Reading a nanobody interface on a nucleotidyltransferase domain

The surface this nanobody covers is a patchwork of helices, strand and loops, with charged side chains in one part and hydrophobic ones in another. It belongs to a polymerase beta nucleotidyltransferase domain-containing protein from Gammaproteobacteria. Every structure and binding effect described here is computed, and none is measured.

Target sequence: MIDSIVSLAKVDDSIELVWLYGSRAQGTHHQESDFDLAVAFNDHSLSTFALRTRPECLAMEWAEHLNLPLDKVSIVDINHIPIALAFNVIEYGKLIYNNNPLLFYKEQNRINSMFEHQLIESKRSALYE

Starting nanobody: EVQLVESGGGLVQAGGSLRLSCAASGSISNRYARRWYRQAPGKQRELVASIYDDGGPDYVDSVKGRFTISRDNAENTLYLQMNSLKPEDTAVYYCWDKVLGASTYSYWGQGTQVTVSS

Predicted starting complex, target first:
Amino acid sequence: MIDSIVSLAKVDDSIELVWLYGSRAQGTHHQESDFDLAVAFNDHSLSTFALRTRPECLAMEWAEHLNLPLDKVSIVDINHIPIALAFNVIEYGKLIYNNNPLLFYKEQNRINSMFEHQLIESKRSALYE
Amino acid sequence: EVQLVESGGGLVQAGGSLRLSCAASGSISNRYARRWYRQAPGKQRELVASIYDDGGPDYVDSVKGRFTISRDNAENTLYLQMNSLKPEDTAVYYCWDKVLGASTYSYWGQGTQVTVSS
């Protein structure tokens, strides 16, 4: 199944990186577990509506190609999710498709920096409660 | 564990109106987006309308000006007001809910049938 997901990513020119995360990436899954995927797309000039709906459009398309129920494929855009989730993806997930090694390092640096900033702000707020 | 239950579907003549509801059971936090999708026989499920905690509503072109997505103040019920219905609006309508926190969860309802007769 992962090989089939990688094959779908390879033929889609809009996709640069794919991570598997969640229970399947950690090996705690069972047969009915979802495929939790995060994607780095290469086009950020779309309308807000298009950007926000692109992951679900892709998830439904991939579920159909894989002969899976629609609720078994979950896709998020690594650039449009809460930083805590993005950090979990890069820290505990597996990069299963890499079409852009430079972008991979840029995303890791961005997410690590944003997560560290969020932790600092969280600690500062707790001190001033 | 969240369950979504749609209601308000039925048979209506072209030009008519229906109001769909989607009730969520259970407690939901970190809600990202709620949407209506529809699926006509033999076709892929398609987006109809979206609403987000921080934005929207947004609509596909084929329903703009006719459909309105909304939510109640408690955010446990999602609505779709459908006016000026056309036979091509005939489909099973699904509500969809997505939560983004440290983990991702998405939920589909069971669907409610809308049939628009000419």

Numbering runs sequentially along each chain, without an antibody scheme. At the outset, the binder's Arg35, Tyr52, Asp54, Trp96 and Lys98 gather around the target's helical residues Arg52, Thr53 and Glu56. The binder's CDR3 loop also reaches toward the target's Tyr21 and the stretch from Ile81 to Asn88.

Substitutions always refer to the binder. Each candidate is built on and compared with the baseline, the best design so far.

True or false: p.Tyr59Phe/p.Thr104Pro would cost the binder some predicted binding. True, binding is expected to fall. Position 59 in CDR2 only grazes the target's Phe49 either way. In CDR3, proline trades threonine's hydrogen bond to the target's Tyr21 for nonpolar contact with Tyr21, Val76 and Leu85. The binder's Ala102 also loses its backbone hydrogen bond to the target's Asn88, perhaps because proline constrains the loop.

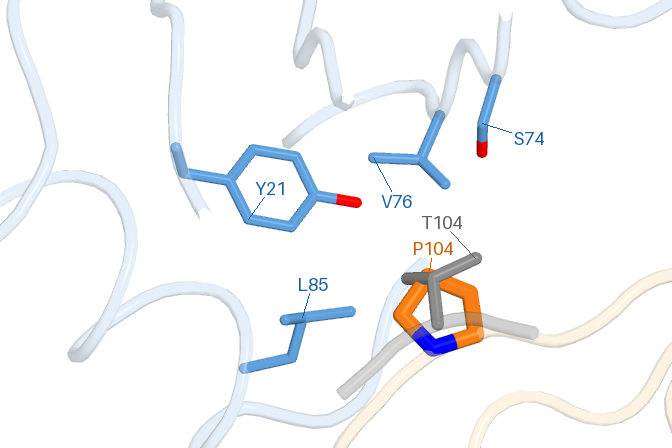
Position 104 in p.Thr104Pro, with the old side chain gray, the new one orange, and target Tyr21, Ser74, Val76 and Leu85 blue. Only one of the repeated predictions is pictured each time, with dashes for its possible hydrogen bonds; only those that persist from model to model count as bonds in the text.

What does p.Arg35Tyr/p.Trp96Lys do to the modelled strength of the complex? It weakens it. Arg35 in CDR1 forms a salt bridge with the target's Glu56, touches Thr53 and hydrogen-bonds to the Arg52 backbone; tyrosine merely rests against Glu56. Lys96 in CDR3 supplies a replacement salt bridge, and new hydrogen bonds appear elsewhere, but the binder's Asp54 and Ala102 lose their polar links. Relocating the positive charge apparently does not make up the difference.

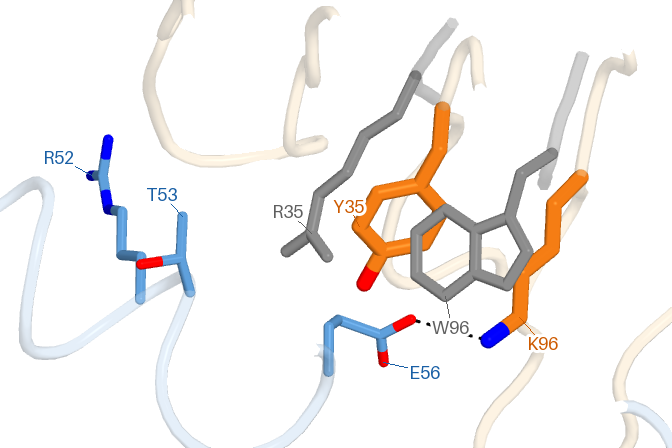
The p.Arg35Tyr/p.Trp96Lys pair beside target Arg52, Thr53 and Glu56.

How would you describe the predicted impact of p.Tyr32Arg/p.Gly101Ser on binding? Strongly negative, most likely. Tyr32 in CDR1 only brushes the target's Arg52, and Gly101 in CDR3 its Leu85, yet the candidate has no reliable modelled placement. Charge repulsion from the target's Arg52 or lost glycine flexibility could be responsible.

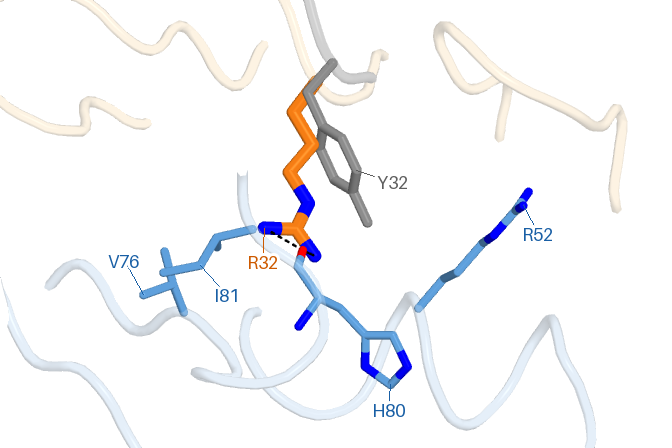
The site of p.Tyr32Arg, with target Arg52, Val76, His80 and Ile81.

Suppose p.Ala102Phe/p.Thr104Ser were present. Would the nanobody be predicted to bind more poorly? No, it is expected to bind better. Phe102 keeps the backbone hydrogen bond to the target's Asn88 and adds contact with Ala84. Ser104 gives up the hydrogen bond to the target's Tyr21 and sits lightly near Ser74, Val76 and Leu85. Extra hydrophobic burial or reduced crowding may help, though neither substitution is tested alone. Both enter the baseline.

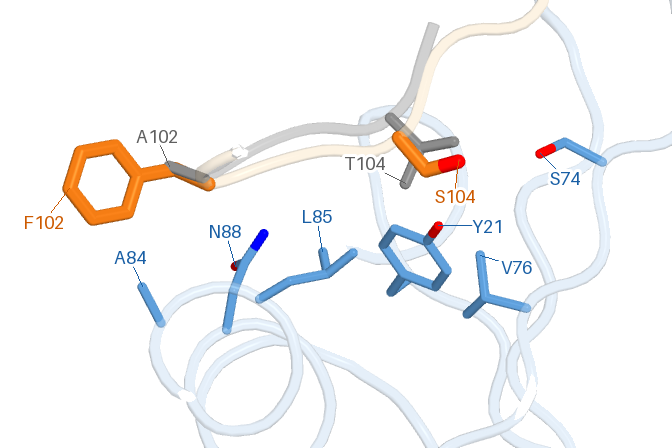
The p.Ala102Phe/p.Thr104Ser pair among target Tyr21, Val76, Ala84, Leu85 and Asn88.

True or false: p.Arg35Asn/p.Ser104Tyr would reduce computed binding. True, and by a wide margin. No dependable bound arrangement emerges, so the new contacts are unknown. Asparagine is short and neutral and cannot reproduce arginine's salt bridge to the target's Glu56, while tyrosine may be too large for the space serine occupies.

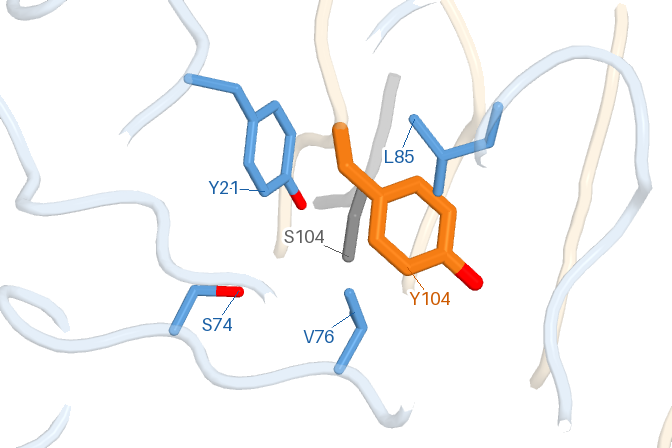
The site of p.Ser104Tyr, with target Tyr21, Ser74, Val76 and Leu85.

What does p.Asp58Val/p.Trp96His do to the predicted strength of the complex? It weakens it greatly. Valine in CDR2 still lies against the target's Phe49, as aspartate does, but histidine loses tryptophan's contact with Glu56. The binder's Arg35 and Lys98 also lose their hydrogen bonds to the target backbone, although other contacts form. The broad tryptophan ring may help position these neighbours.

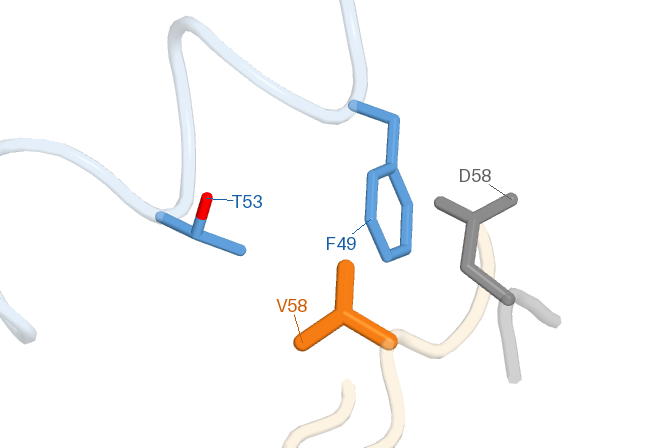
The p.Asp58Val substitution beside target Phe49 and Thr53.

How would you describe the computed effect of p.Arg35His/p.Phe102Val on binding? Very negative, most likely. The binder cannot be placed on the target with confidence. Histidine lacks arginine's reach and is usually uncharged, making it a poor partner for the target's Glu56. Valine also removes the ring that meets the target's Ala84, so the cause may be shared.

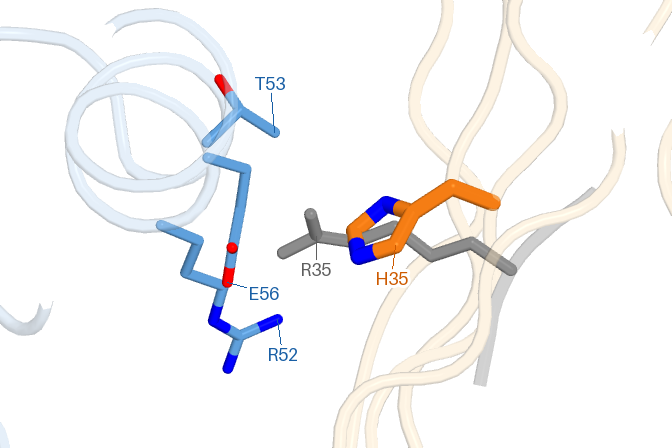
The site of p.Arg35His, with target Arg52, Thr53 and Glu56.

Suppose the binder carried p.Asp58Trp/p.Lys98Met. Would its predicted binding be poorer? Yes, much poorer. Trp58 maintains contact with the target's Phe49. Methionine in CDR3 has roughly lysine's length but no charged amino group, and both the salt bridge to the target's Glu56 and the hydrogen bond to its Ile75 backbone disappear. Those losses plausibly outweigh new contacts with the target's His80, Leu85 and Tyr92.

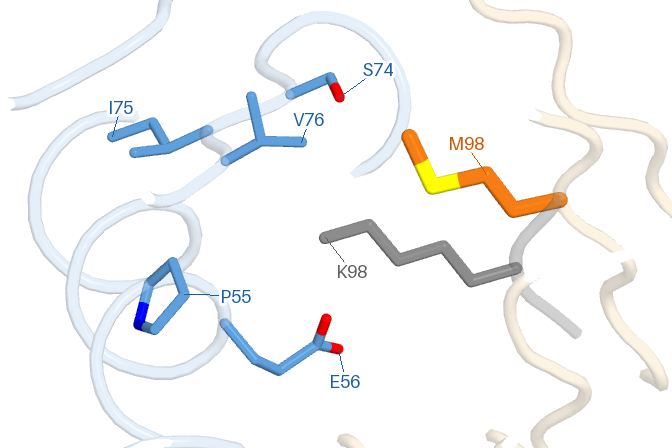
The p.Lys98Met substitution near target Glu56, Ser74, Ile75 and Val76.

True or false: p.Ser50Phe/p.Ser103Phe would take away some modelled binding. True, a great deal is lost. Ser50 in CDR2 skims the target's Phe49 and Thr53, and Ser103 in CDR3 skims its Tyr21 and Leu85. With phenylalanines there, no trustworthy complex emerges. Light contact need not mean there is room for an aromatic ring.

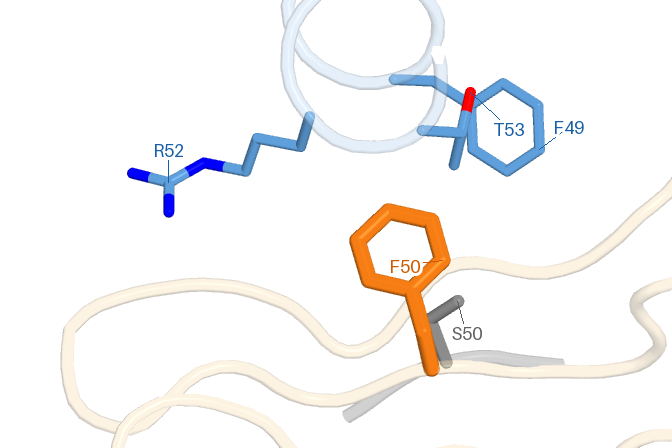
The site of p.Ser50Phe, with target Phe49, Arg52 and Thr53.

What does p.Gly101Pro/p.Phe102Trp do to the expected strength of the complex? It lowers it sharply. In the baseline, Gly101 passes close to the target's Pro82, Ala84 and Leu85, and Phe102 bonds through its backbone to Asn88. The candidate's placement is too uncertain to assign contacts. Rigid proline beside a larger ring may prevent the loop from following this surface.

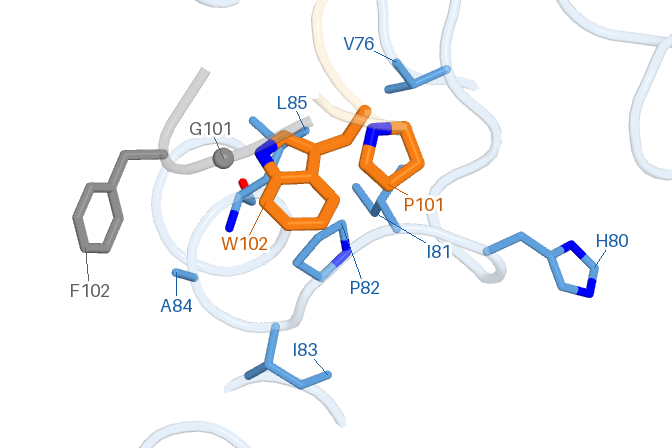
The p.Gly101Pro/p.Phe102Trp variant laid onto the earlier design's pose, near target Pro82, Ala84 and Leu85.

How would you describe the predicted impact of p.Tyr59Phe/p.Leu100Glu on binding? Negligible, most likely. Position 59 remains peripheral. Glutamate in CDR3 keeps leucine's contact with the target's Pro82 but not with Ile81, and the hydrogen bonds to the target's Ile75 and Asn88 vanish. The contacts do not explain why these losses cost so little. The baseline stays as it is.

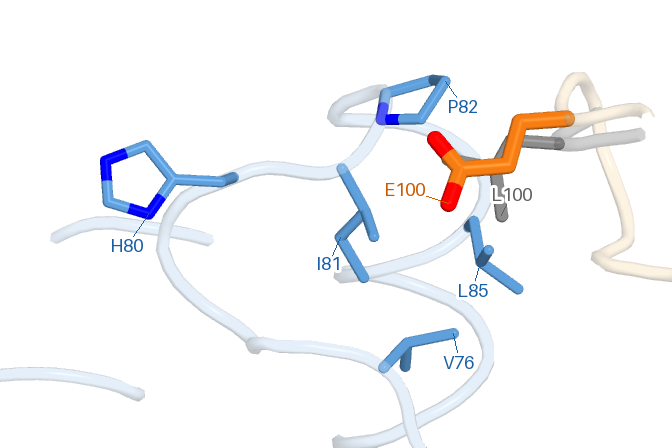
The p.Leu100Glu substitution near target His80, Ile81, Pro82 and Leu85.

Suppose p.Arg35Asn/p.Tyr52Trp were introduced. Would this be a poorer binder in the model? Yes, a far poorer one. The binder's Trp52 in CDR2 leans on the target's Arg52 just as tyrosine does, but Asn35 has no lasting contact with the target. Losing arginine's links to the target's Arg52, Thr53 and Glu56 is the likelier cause, and a new hydrogen bond from binder Tyr32 to the target's His80 backbone does not compensate.

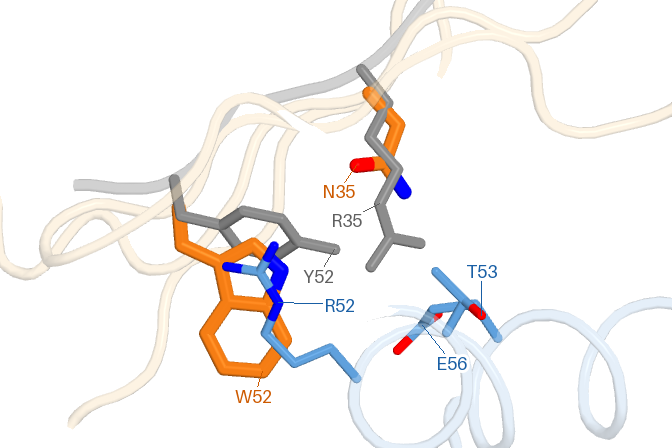
The p.Arg35Asn/p.Tyr52Trp pair beside target Arg52, Thr53 and Glu56.

True or false: p.Phe102Leu/p.Ser104Ala would cost the binder some predicted binding. False; it is expected to gain. Leu102 retains the backbone hydrogen bond to the target's Asn88 while giving up close contact with Ala84. Ala104 lightly meets the target's Tyr21, Ser74, Val76 and Leu85. No new contact explains the gain, although a methyl group may suit this largely nonpolar spot better than a hydroxyl. Both substitutions are carried into the baseline.

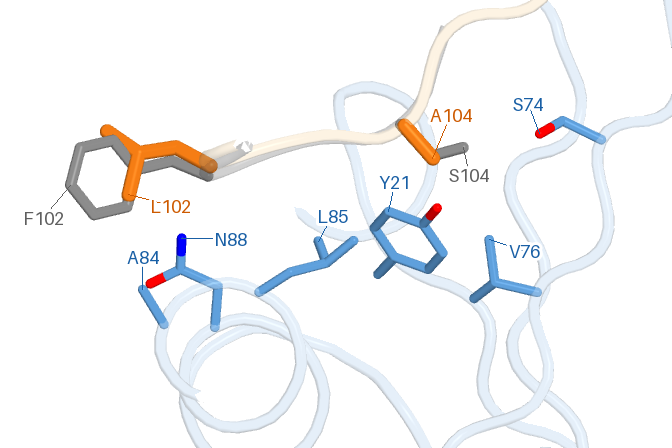
The p.Phe102Leu/p.Ser104Ala pair among target Tyr21, Val76, Ala84, Leu85 and Asn88.

What does p.Asp58Glu/p.Leu102Tyr do to the computed strength of the complex? Nothing notable. Glutamate preserves both the negative charge and the contact with the target's Phe49. Tyrosine gains contact with the target's Ala84 but loses the backbone hydrogen bond to Asn88, possibly an even trade. Neither substitution is kept.

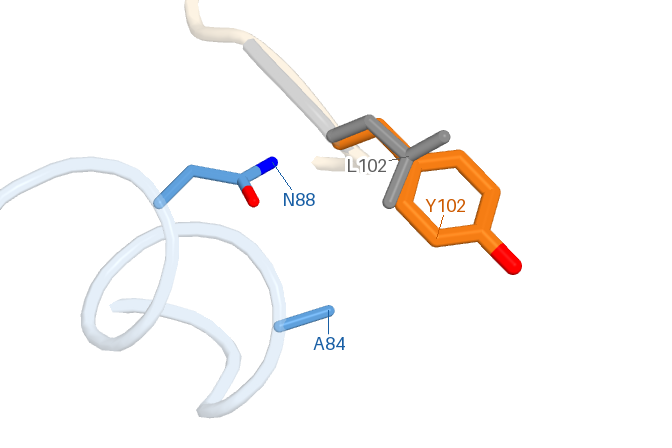
The p.Leu102Tyr substitution beside target Ala84 and Asn88.

How would you describe the modelled impact of p.Asp54Asn/p.Lys98Arg on binding? Negative, most likely. Arg98 keeps lysine's links to the target's Glu56 and Ile75 and adds a hydrogen bond to Ser74. Neutral Asn54 in CDR2, however, loses aspartate's salt bridge to the target's Arg52, and the binder's Leu100 slips off the target's Ile81. The missing charge pair is a plausible cause.

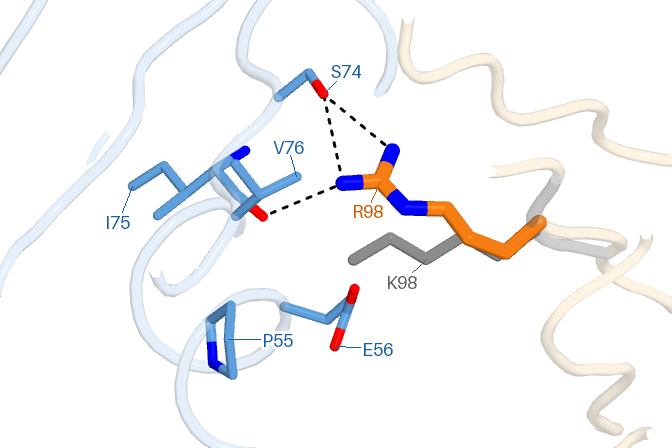
The p.Lys98Arg substitution near target Glu56, Ser74, Ile75 and Val76.

Suppose p.Tyr52Ala/p.Ala104Leu were present. Would predicted binding suffer? Yes, severely. Alanine leaves only a trace of the tyrosine ring's contact with the target's Arg52. Leu104 presses against the target's Val76 and Leu85, while other CDR3 residues lose their hold on its Ile75, Ile81 and Asn88. This suggests that the larger side chain displaces the loop, though the missing ring may matter as much.

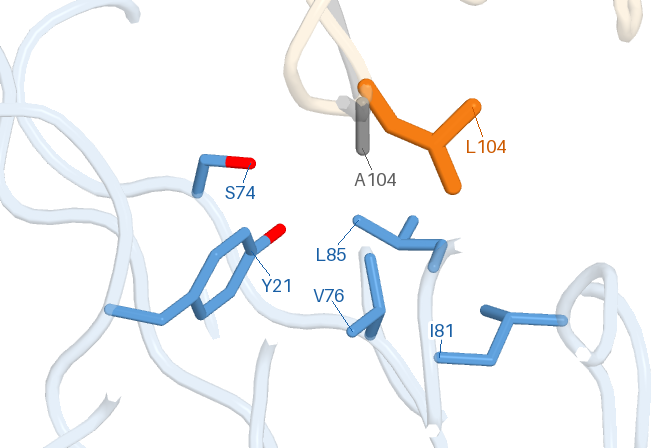
The p.Ala104Leu substitution among target Tyr21, Val76, Ile81 and Leu85.

True or false: p.Ser50Gly/p.Leu102Val would lower the expected binding. True, it falls. Glycine loses serine's light touch on the target's Phe49 and Thr53, while valine retains the backbone hydrogen bond to Asn88. The binder's Asp58 even gains a salt bridge to the target's Arg52, so the contacts offer no clear explanation.

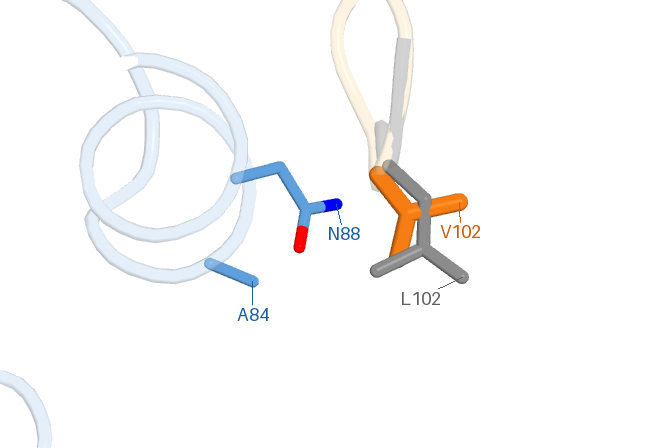
The p.Leu102Val substitution beside target Ala84 and Asn88.

What does p.Tyr32Arg/p.Leu102Tyr do to the predicted strength of the complex? It weakens it greatly, and no credible binding arrangement emerges. Tyr102 is tolerated earlier alongside the binder's Glu58, whereas both candidates carrying Arg32 fare very poorly. Suspicion therefore falls on putting a positive charge where Tyr32 brushes the target's Arg52.

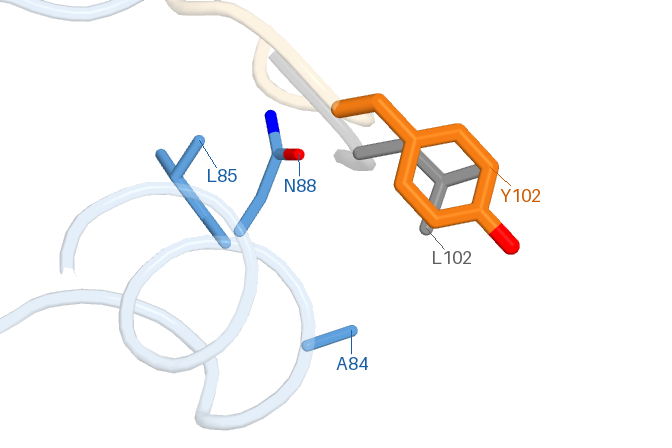
The site of p.Leu102Tyr, with target Ala84, Leu85 and Asn88.

The best design overall is the one produced by p.Phe102Leu/p.Ser104Ala, which differs from the start by p.Ala102Leu/p.Thr104Ala. It is predicted to bind far better than the starting nanobody, and its interface is modelled with confidence.

Final nanobody: EVQLVESGGGLVQAGGSLRLSCAASGSISNRYARRWYRQAPGKQRELVASIYDDGGPDYVDSVKGRFTISRDNAENTLYLQMNSLKPEDTAVYYCWDKVLGLSAYSYWGQGTQVTVSS

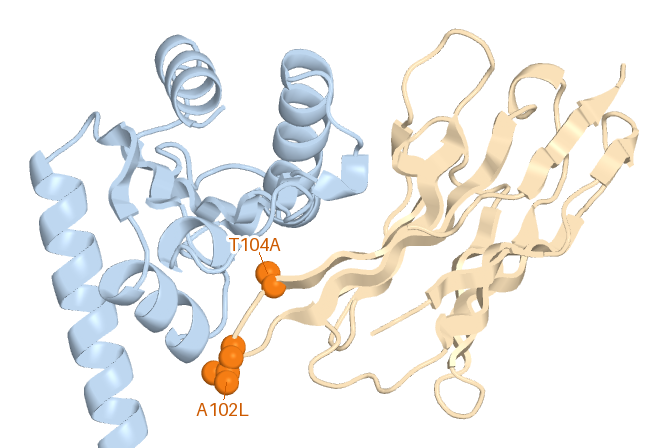
The whole final complex, with the target pale blue, the binder pale orange, and side chains that differ from the start as orange spheres.

Because substitutions come in pairs, lessons about single positions remain inferences. The predictions favor matching the target's charges: long, positive side chains at binder positions 35 and 98 for its Glu56, and an acid at 54 for its Arg52. They also favor aromatic rings at binder positions 52 and 96, lying against those same target residues. The binder's framework residues Tyr37, Gln44, Arg45, Leu47 and Trp108 complete the interface but are never varied.

Along CDR3, the predictions favor leucine at 102, with its backbone bonded to the target's Asn88, and a small side chain at 104, with alanine in the best design. Position 100 appears more forgiving. They argue against removing Arg35, placing a positive charge at 32, adding bulk at 104 or at 50 and 103 together, and replacing Gly101. Above all, they favor an intact charged core beside a loop that fits without crowding.